Designing an antibody Fv against an HTH AsnC-type domain protein

The target is an HTH AsnC-type domain-containing protein from Pseudomonadota. The site of interest spans a helix, nearby strands and adjoining loops.

Target sequence: MDEIDFKILNLLQTDSTLPASEIAKKVGLSTSPCWKRITRLWEQGVIRRQVSILNASQLGFGLTAYVSIKTGEHSGAWLNKFSATVTSMPEVMEFHRMAGDVDYMLKVVVADIDAFDKFYKRLITSSAINEVTSRFSMEKIKETTELPL

Starting heavy and light variable domains: VH: DVQLQESGPSLVKPSQTLSLTCSVTGDSLTNSIWSWIRKFPGNRLEYMGFVLGEKQPYYNPSLKSRISITRDTSKNQYYLDLNSVTTEDTATYYCANFQFRYWGQGTLVTVSA VL: DIVLTQSPATLSVTPGNSVSLSCRASQSVYKNLHWYQQKSHESPRLLIKYTSELASGIPSRFSGSGSGTDFTLSINSVETEDFGMYFCQQSFFFLLTFGGGTKLEIK

Modelled complex:
Amino acid sequence: MDEIDFKILNLLQTDSTLPASEIAKKVGLSTSPCWKRITRLWEQGVIRRQVSILNASQLGFGLTAYVSIKTGEHSGAWLNKFSATVTSMPEVMEFHRMAGDVDYMLKVVVADIDAFDKFYKRLITSSAINEVTSRFSMEKIKETTELPL
Amino acid sequence: DVQLQESGPSLVKPSQTLSLTCSVTGDSLTNSIWSWIRKFPGNRLEYMGFVLGEKQPYYNPSLKSRISITRDTSKNQYYLDLNSVTTEDTATYYCANFQFRYWGQGTLVTVSA
Amino acid sequence: DIVLTQSPATLSVTPGNSVSLSCRASQSVYKNLHWYQQKSHESPRLLIKYTSELASGIPSRFSGSGSGTDFTLSINSVETEDFGMYFCQQSFFFLLTFGGGTKLEIK
Repeated sequence: MDEIDFKILNLLQTDSTLPASEIAKKVGLSTSPCWKRITRLWEQGVIRRQVSILNASQLGFGLTAYVSIKTGEHSGAWLNKFSATVTSMPEVMEFHRMAGDVDYMLKVVVADIDAFDKFYKRLITSSAINEVTSRFSMEKIKETTELPL
Repeated sequence: DVQLQESGPSLVKPSQTLSLTCSVTGDSLTNSIWSWIRKFPGNRLEYMGFVLGEKQPYYNPSLKSRISITRDTSKNQYYLDLNSVTTEDTATYYCANFQFRYWGQGTLVTVSA
Repeated sequence: DIVLTQSPATLSVTPGNSVSLSCRASQSVYKNLHWYQQKSHESPRLLIKYTSELASGIPSRFSGSGSGTDFTLSINSVETEDFGMYFCQQSFFFLLTFGGGTKLEIK
């Protein structure tokens, strides 16, 4: 990837509705070479997908929580079952295996605290979890999908 | 230096609403999650619930039909309302943060005719 | 609801001796059990978190052990300041519950 590719990615990650002709003008290309570069970035998987970013609060998703988990079980079979179970939960936006004093971290989005309680009950009954801590987001001060290119 | 202080009536008649205030100093209400706990005669402790922001309360299911926990960030206070009390609601009531790191000193409320 | 049963209800001890307090959960809470001390006319104070982690500022004569359904708080060489109530509390289930308490008193 060269400097022009990074400029194209910066434009697209900020506004993916820009037509190729507009991107081309901003990066100093004609439309055809710009189209070829965008197509290659898709083919290479640098651009992974194109989706709308939704307003969660207007859609009734008013609560974000971060759940840290420490488990006493480390077998490969348990990890596969645990991972499959958590991945299947639609409330789980992110699922990370952690280094440090906790083993896993979940980002959970639900409508309210009652919905979180229902999710939580499913989580703790589905696995051999030794320690669980829930932390609630009080305010989203910054949330972005833009990489610092 | 966070300080919590409960205030309200020490005597409430049956069928009335028990209303308590927790005043928080040394921190803003918006920086944490705030809880109510009570201790019955005989030393049994019961977690009553918490409030997260203005519209995200969690209530103990045994109290859900009678309890309200609200807050007023301009006064840095949060509140407990317990409706339709009986003599079984006689207890010492505590405010505390979500992690139970900071507690008020407690206020005894007696429910009696 | 998860019931936590503490025993004994009252424990009399001479200062300098060691004691153990029991907490039993009606279902496994794994390691998510915490211990509090409450002296007369005071609010509860956290002693032990997650079964065995000593809270900040708590003397090393306090220790905790157990897992699952059976938990123990141990006090090595009880001091006169240790008399009061001791409560266990679980955080594995979202509805937090407390034990009935053990009163530690001077013999």

Residues are numbered sequentially along each chain, and those not marked heavy or light belong to the target. All structures and binding effects here are predicted by computation, not measured. Each variant is made from, and compared with, the best design so far, called the incumbent.

1. Is phenylalanine in place of light Tyr50, in CDR-L2, a gain, a loss or a wash? The starting design has no reliable pose, so the tyrosine's contacts are unknown. The prediction is a large gain, and this variant becomes the incumbent. Light Phe50 rests against Glu131. Only a hydroxyl is removed, which suggests that this spot prefers a nonpolar ring tip.

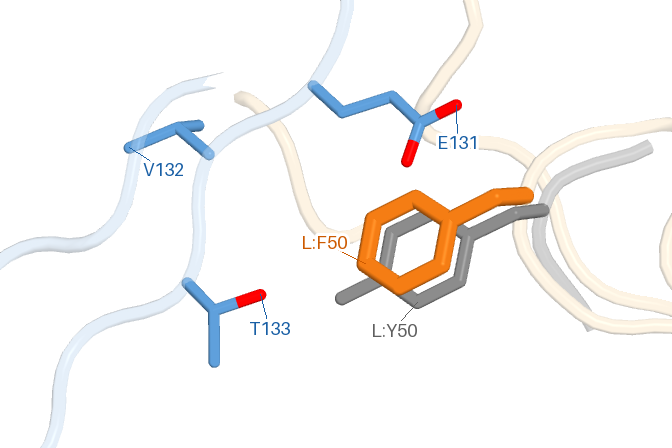
Phenylalanine (orange) in place of light Tyr50 (gray), with the target's Glu131, Val132 and Thr133 in blue. Here and below, any dashes link polar atoms that lie close in one sampled model; the discussion ignores those that don't recur across predictions.

2. What is the expected effect of valine in place of heavy Leu52, a CDR-H2 residue that touches Phe136? It is expected to diminish binding, so the incumbent stays. The valine meets Met138 instead, probably because it is too short to reach the aromatic ring.

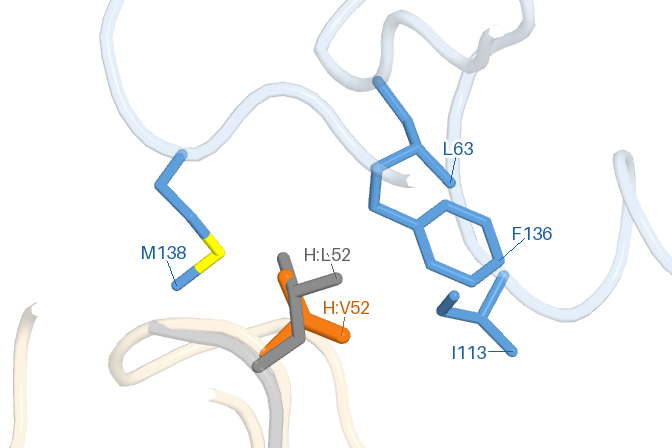
Valine in place of heavy Leu52, with Leu63, Ile113, Phe136 and Met138.

3. Does glutamate in place of light Phe94 damage binding? This CDR-L3 ring nestles among Ile113, Phe116, Asp117, Tyr120 and Phe136. Predicted binding suffers badly, and the mutation is dropped. No dependable pose remains. A carboxylate is likely costly to bury in this largely hydrophobic pocket, especially beside the acidic Asp117.

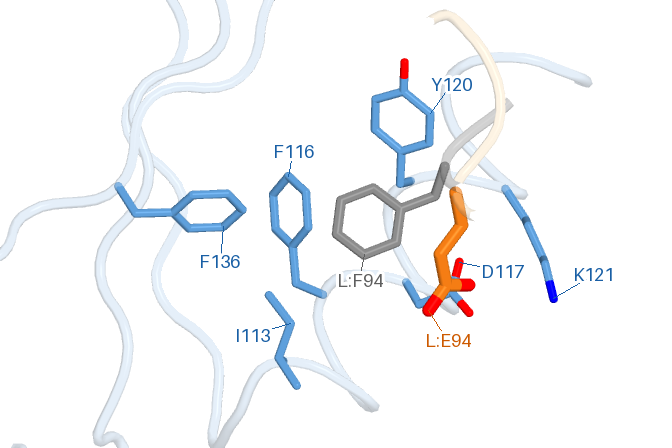
Glutamate in place of light Phe94, overlaid on the incumbent's pose with Phe116, Asp117, Tyr120 and Phe136.

4. Does it hurt to combine valine in place of heavy Ile33 with asparagine in place of heavy Gln56? The CDR-H1 isoleucine touches Phe136 and Met138, while the CDR-H2 glutamine touches Asp112 and hydrogen-bonds to the Ile113 backbone. The pair is predicted to help, and both are kept. The valine retains only Met138, the asparagine preserves the glutamine's contacts and also packs against Ile113, and light Phe92 loses Val132. A closer fit at Ile113 may contribute, but neither mutation is tested alone.

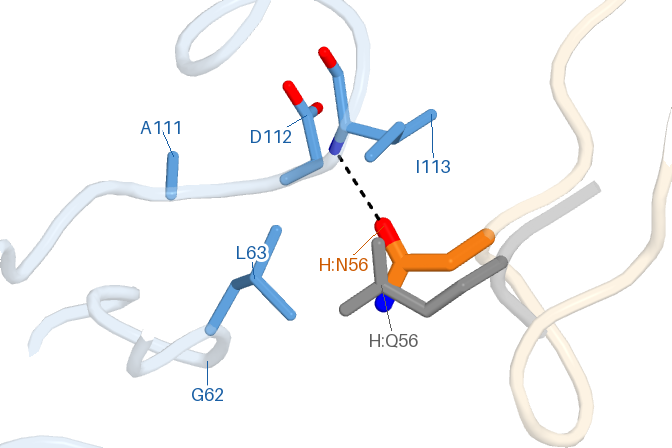
Asparagine in place of heavy Gln56, with Leu63, Asp112 and Ile113.

5. Is glutamate in place of light Phe92 a gain, a loss or a wash? This CDR-L3 residue leans on Ile124 and hydrogen-bonds through its backbone to Tyr120. The prediction is a large loss, so phenylalanine stays. The antibody can no longer be placed with confidence. Glutamate offers the same backbone, so the likely trouble is a charge where a ring covered a hydrophobic side chain.

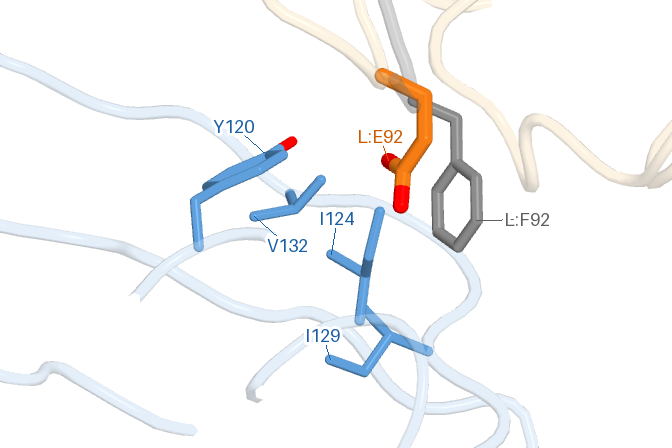
Glutamate in place of light Phe92, overlaid on the incumbent's pose with Tyr120, Ile124 and Val132.

6. What should we expect from isoleucine in place of heavy Ser32 with threonine in place of light Tyr30? The CDR-H1 serine grazes Met138, and the CDR-L1 tyrosine lies along Ala128, Ile129 and Asn130. Binding is expected to diminish greatly, and neither mutation is kept. The isoleucine finds no steady partner, while the threonine loses Ala128 but hydrogen-bonds to the Asn130 backbone. Light Lys31 and light Asn32 lose interactions with Asn130, heavy Leu52 trades Leu63 for Ile113, and heavy Lys64 gains a salt bridge to Asp114. A poorer fit around the target loop may outweigh the new contacts.

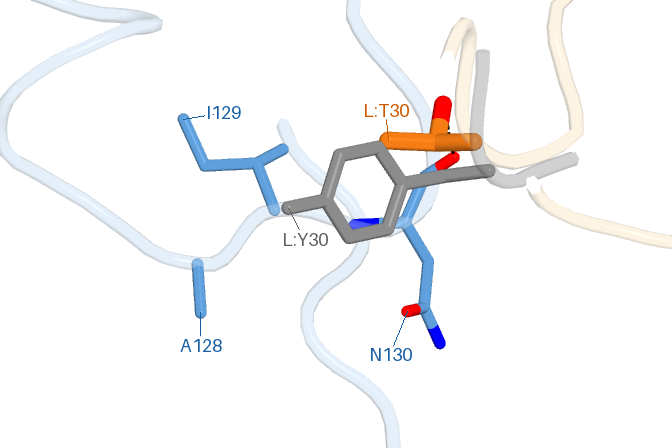
Threonine in place of light Tyr30, with Ala128, Ile129 and Asn130.

7. Does arginine in place of light Lys31, with tyrosine in place of light Phe50, damage binding? The CDR-L1 lysine touches Asn130 and pairs with it backbone to backbone, and the phenylalanine touches Glu131. Modelled binding suffers severely, so the incumbent stands. The arginine keeps only the backbone bond, the tyrosine adds a hydrogen bond to Thr133, and light Asn32 loses its bond to Asn130. Variant 1 casts suspicion on the restored hydroxyl, whose new bond may not repay the cost of shedding water.

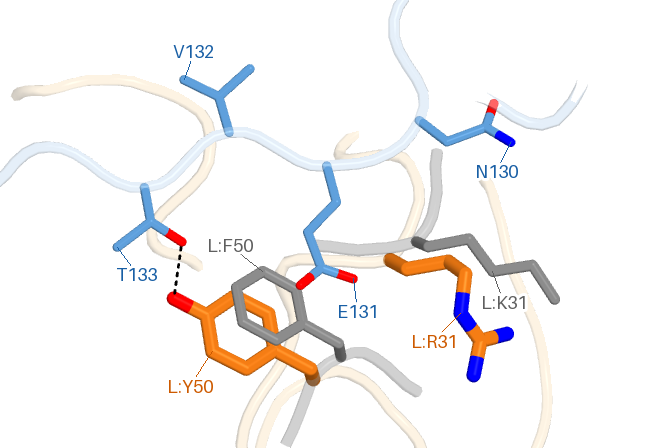
Tyrosine in place of light Phe50 and arginine in place of light Lys31, with Asn130 through Thr133.

8. Does it hurt to combine tyrosine in place of heavy Phe98 with arginine in place of light Lys31? The CDR-H3 ring meets Phe136, and the lysine has its packing and backbone bond with Asn130. The pair is predicted to help, and both join the incumbent. The tyrosine stays on Phe136, and light Phe92 regains Val132. The arginine keeps the backbone bond and now lies against Glu131, forming a salt bridge. That charge pairing plausibly contributes, although the credit cannot be divided.

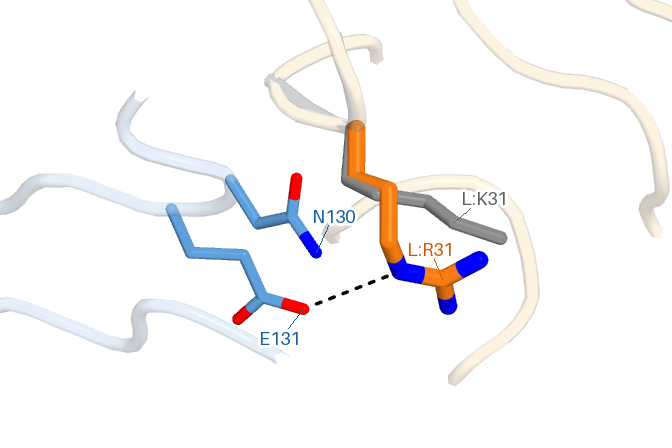
Arginine in place of light Lys31, with Asn130 and Glu131.

9. Is aspartate in place of light Phe50, with tyrosine in place of light Phe94, a gain, a loss or a wash? The first ring touches Glu131, and the second fills the pocket between Ile113, Phe116, Asp117, Tyr120 and Phe136. The computed result is a large loss, and both are discarded. No reliable pose emerges. Aspartate may repel Glu131, the hydroxyl may fit poorly in the pocket, or both.

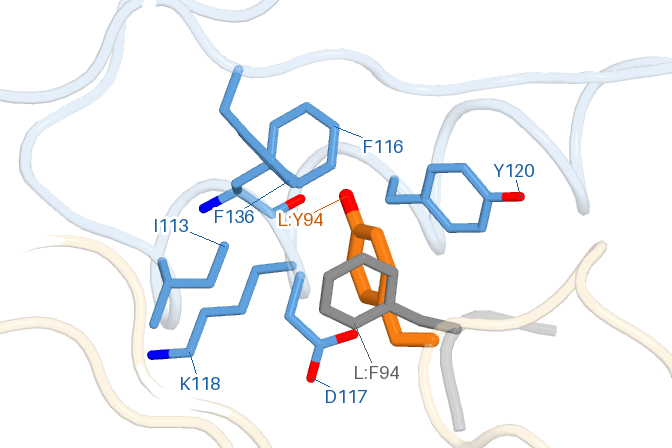
Tyrosine in place of light Phe94, overlaid on the incumbent's pose with Phe116, Asp117, Tyr120 and Phe136.

10. What is the expected effect of leucine in place of light Tyr30, which spans Ala128, Ile129 and Asn130? It is expected to diminish binding sharply and is not kept. Leucine misses Ala128. Heavy Leu52 also loses Leu63, light Phe92 loses Val132, and light Asn32 loses its bond to Asn130. Like threonine, leucine may be too short to engage the loop fully.

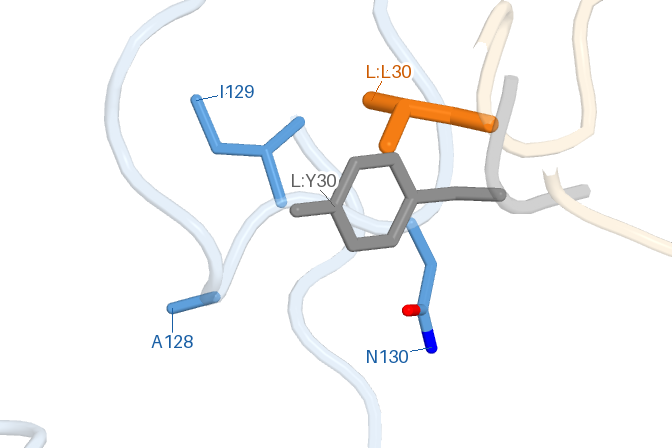
Leucine in place of light Tyr30, with Ala128, Ile129 and Asn130.

11. Does isoleucine in place of heavy Thr30, with leucine in place of light Tyr30, damage binding? The CDR-H1 threonine only brushes Met138, while the tyrosine covers Ala128 through Asn130. Predicted binding suffers greatly, leaving the incumbent unchanged. The isoleucine is just as peripheral, the leucine again misses Ala128, and the losses at light Asn32 and light Phe92 recur. Given variant 10, the leucine probably suffices to explain this.

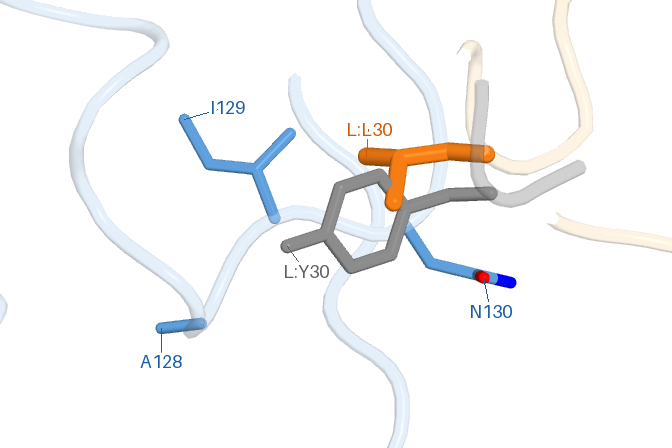
Leucine in place of light Tyr30, beside Ala128 through Asn130.

12. Does it hurt to put phenylalanine in place of heavy Leu52, which now touches Leu63, Phe136 and Met138? The prediction is essentially neutral, and leucine stays. The ring reaches the same partners, although heavy Asn56 loses Asp112. This patch appears to accept either large hydrophobic side chain.

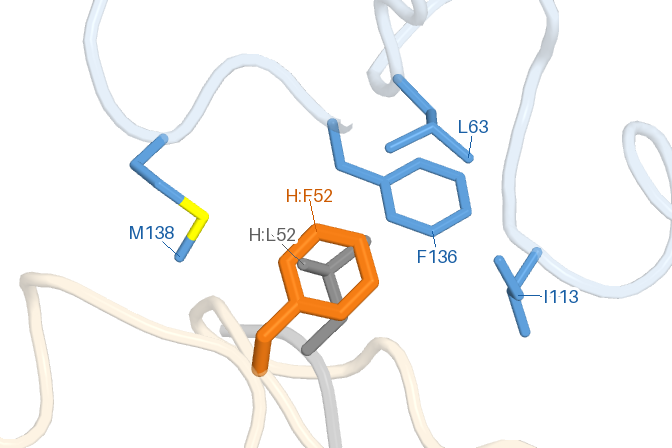
Phenylalanine in place of heavy Leu52, with Leu63, Ile113, Phe136 and Met138.

13. Is asparagine in place of heavy Leu52, against Leu63, Phe136 and Met138, a gain, a loss or a wash? It is a predicted loss and is dropped. Asparagine holds only Met138, and light Phe92 slips off Val132. The amide is near leucine in size, so its polarity is the likely mismatch.

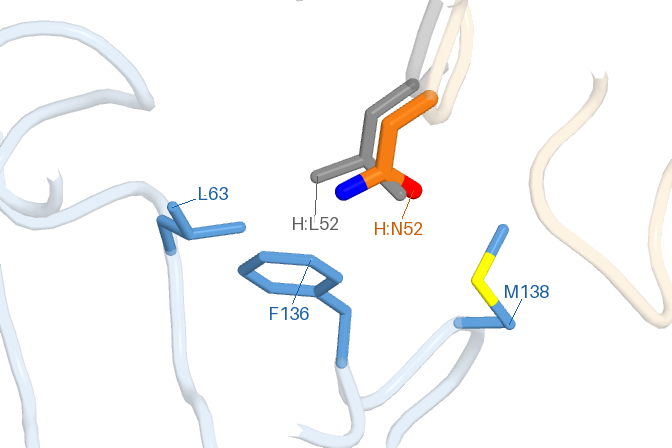
Asparagine in place of heavy Leu52, with Leu63, Phe136 and Met138.

14. What should we expect from arginine in place of light Tyr30, the ring along Ala128, Ile129 and Asn130? It is expected to enhance binding and is carried forward. Arginine touches Asn130 and hydrogen-bonds to the backbones of Ile124, Ser126 and Ile129, while light Asn32 loses its bond to Asn130. The long, positive side chain probably reaches carbonyls exposed where the helix ends, as threonine and leucine cannot.

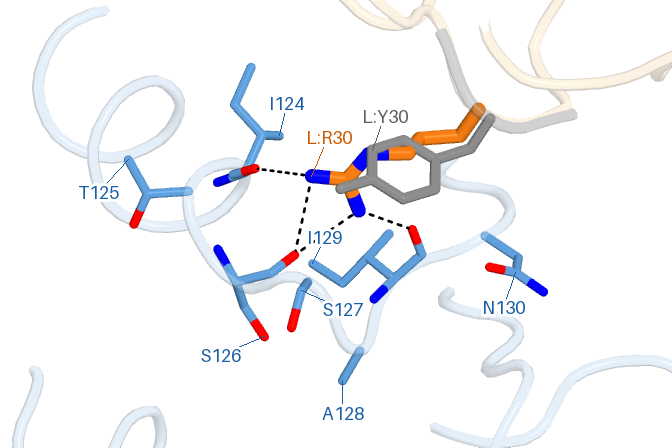
Arginine in place of light Tyr30, with Ile124 through Asn130.

15. Does asparagine in place of heavy Leu52, with valine in place of light Phe92, damage binding? The leucine contacts Leu63, Phe136 and Met138, while the phenylalanine covers Ile124 and Val132 and bonds through its backbone to Tyr120. Computed binding suffers severely, and neither is kept. No trustworthy pose remains. The setback exceeds that of asparagine alone in variant 13, suggesting that losing the ring adds to the harm.

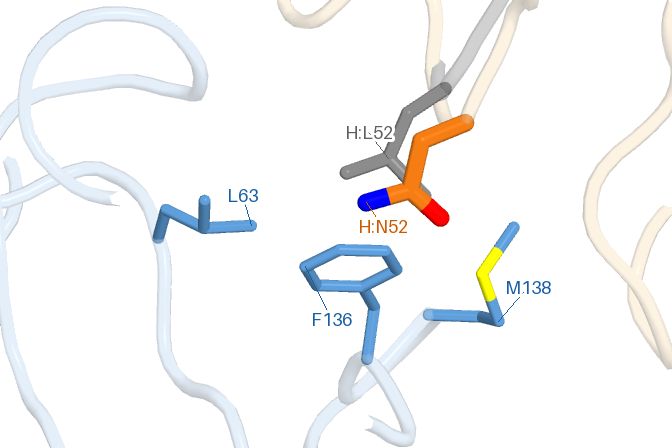
Asparagine in place of heavy Leu52, overlaid on the incumbent's pose with Leu63, Phe136 and Met138.

16. Does it hurt to combine isoleucine in place of heavy Val33 with tyrosine in place of light Asn32? The valine touches Met138, and the CDR-L1 asparagine hydrogen-bonds to the Val132 backbone. Yes, predicted binding suffers greatly, and the incumbent stays. The pose becomes uncertain. Earlier designs dock with heavy Ile33, so the likelier cause is tyrosine crowding the target strand, though it is not tested alone.

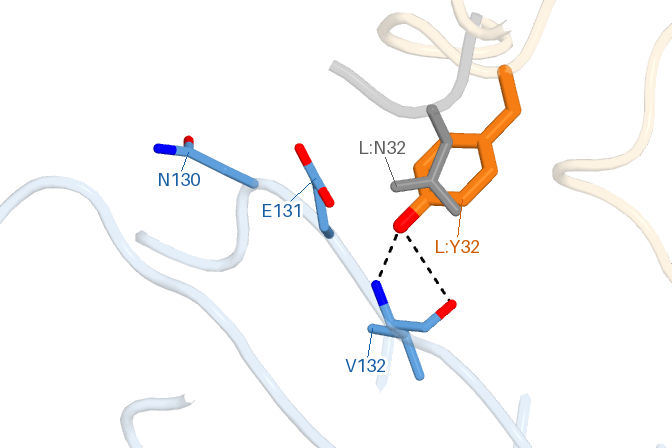
Tyrosine in place of light Asn32, with Asn130, Glu131 and Val132.

The best design is variant 14, predicted to bind far better than the start. It carries heavy Val33, Asn56 and Tyr98, and light Arg30, Arg31 and Phe50.

Final sequences: VH: DVQLQESGPSLVKPSQTLSLTCSVTGDSLTNSVWSWIRKFPGNRLEYMGFVLGEKNPYYNPSLKSRISITRDTSKNQYYLDLNSVTTEDTATYYCANYQFRYWGQGTLVTVSA VL: DIVLTQSPATLSVTPGNSVSLSCRASQSVRRNLHWYQQKSHESPRLLIKFTSELASGIPSRFSGSGSGTDFTLSINSVETEDFGMYFCQQSFFFLLTFGGGTKLEIK

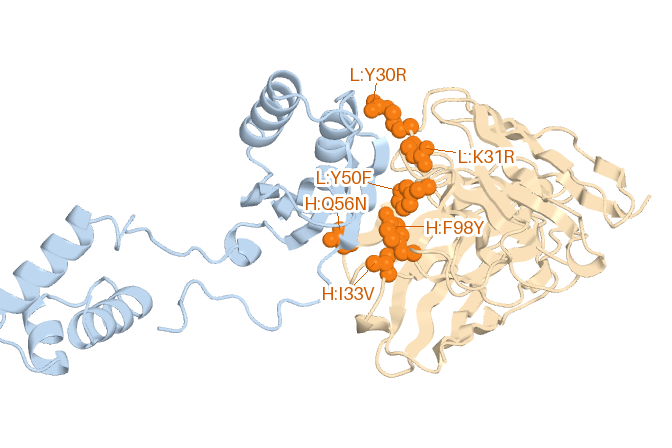
The final complex, with the target pale blue, the binder pale orange and side chains that differ from the start as orange spheres.

The predictions favor a hydrophobic core bordered by hydrogen bonds to the target's backbone. In that core, they favor phenylalanine at light 94 for the pocket around Phe116 and Tyr120, and at light 92, which joins light Phe93 on Ile124. Heavy 52 suits leucine or phenylalanine against Leu63, Phe136 and Met138. Heavy Val33 and heavy Tyr98 share that patch, while heavy Phe50 and heavy Tyr58, neither of them varied, cover Ile113.

At the border, they favor arginine at light 30 for the helix end and phenylalanine at light 50 against Glu131. Light Arg31, pairing with Glu131, and the backbone-binding asparagines at light 32 and heavy 56 also fit, though their evidence comes only from paired mutations. The predictions argue against glutamate at light 92 or 94, tyrosine at light 50, shorter side chains at light 30, and small or polar ones at heavy 52. Less certainly, they disfavor aspartate at light 50, valine at light 92, and tyrosine at light 32 or 94.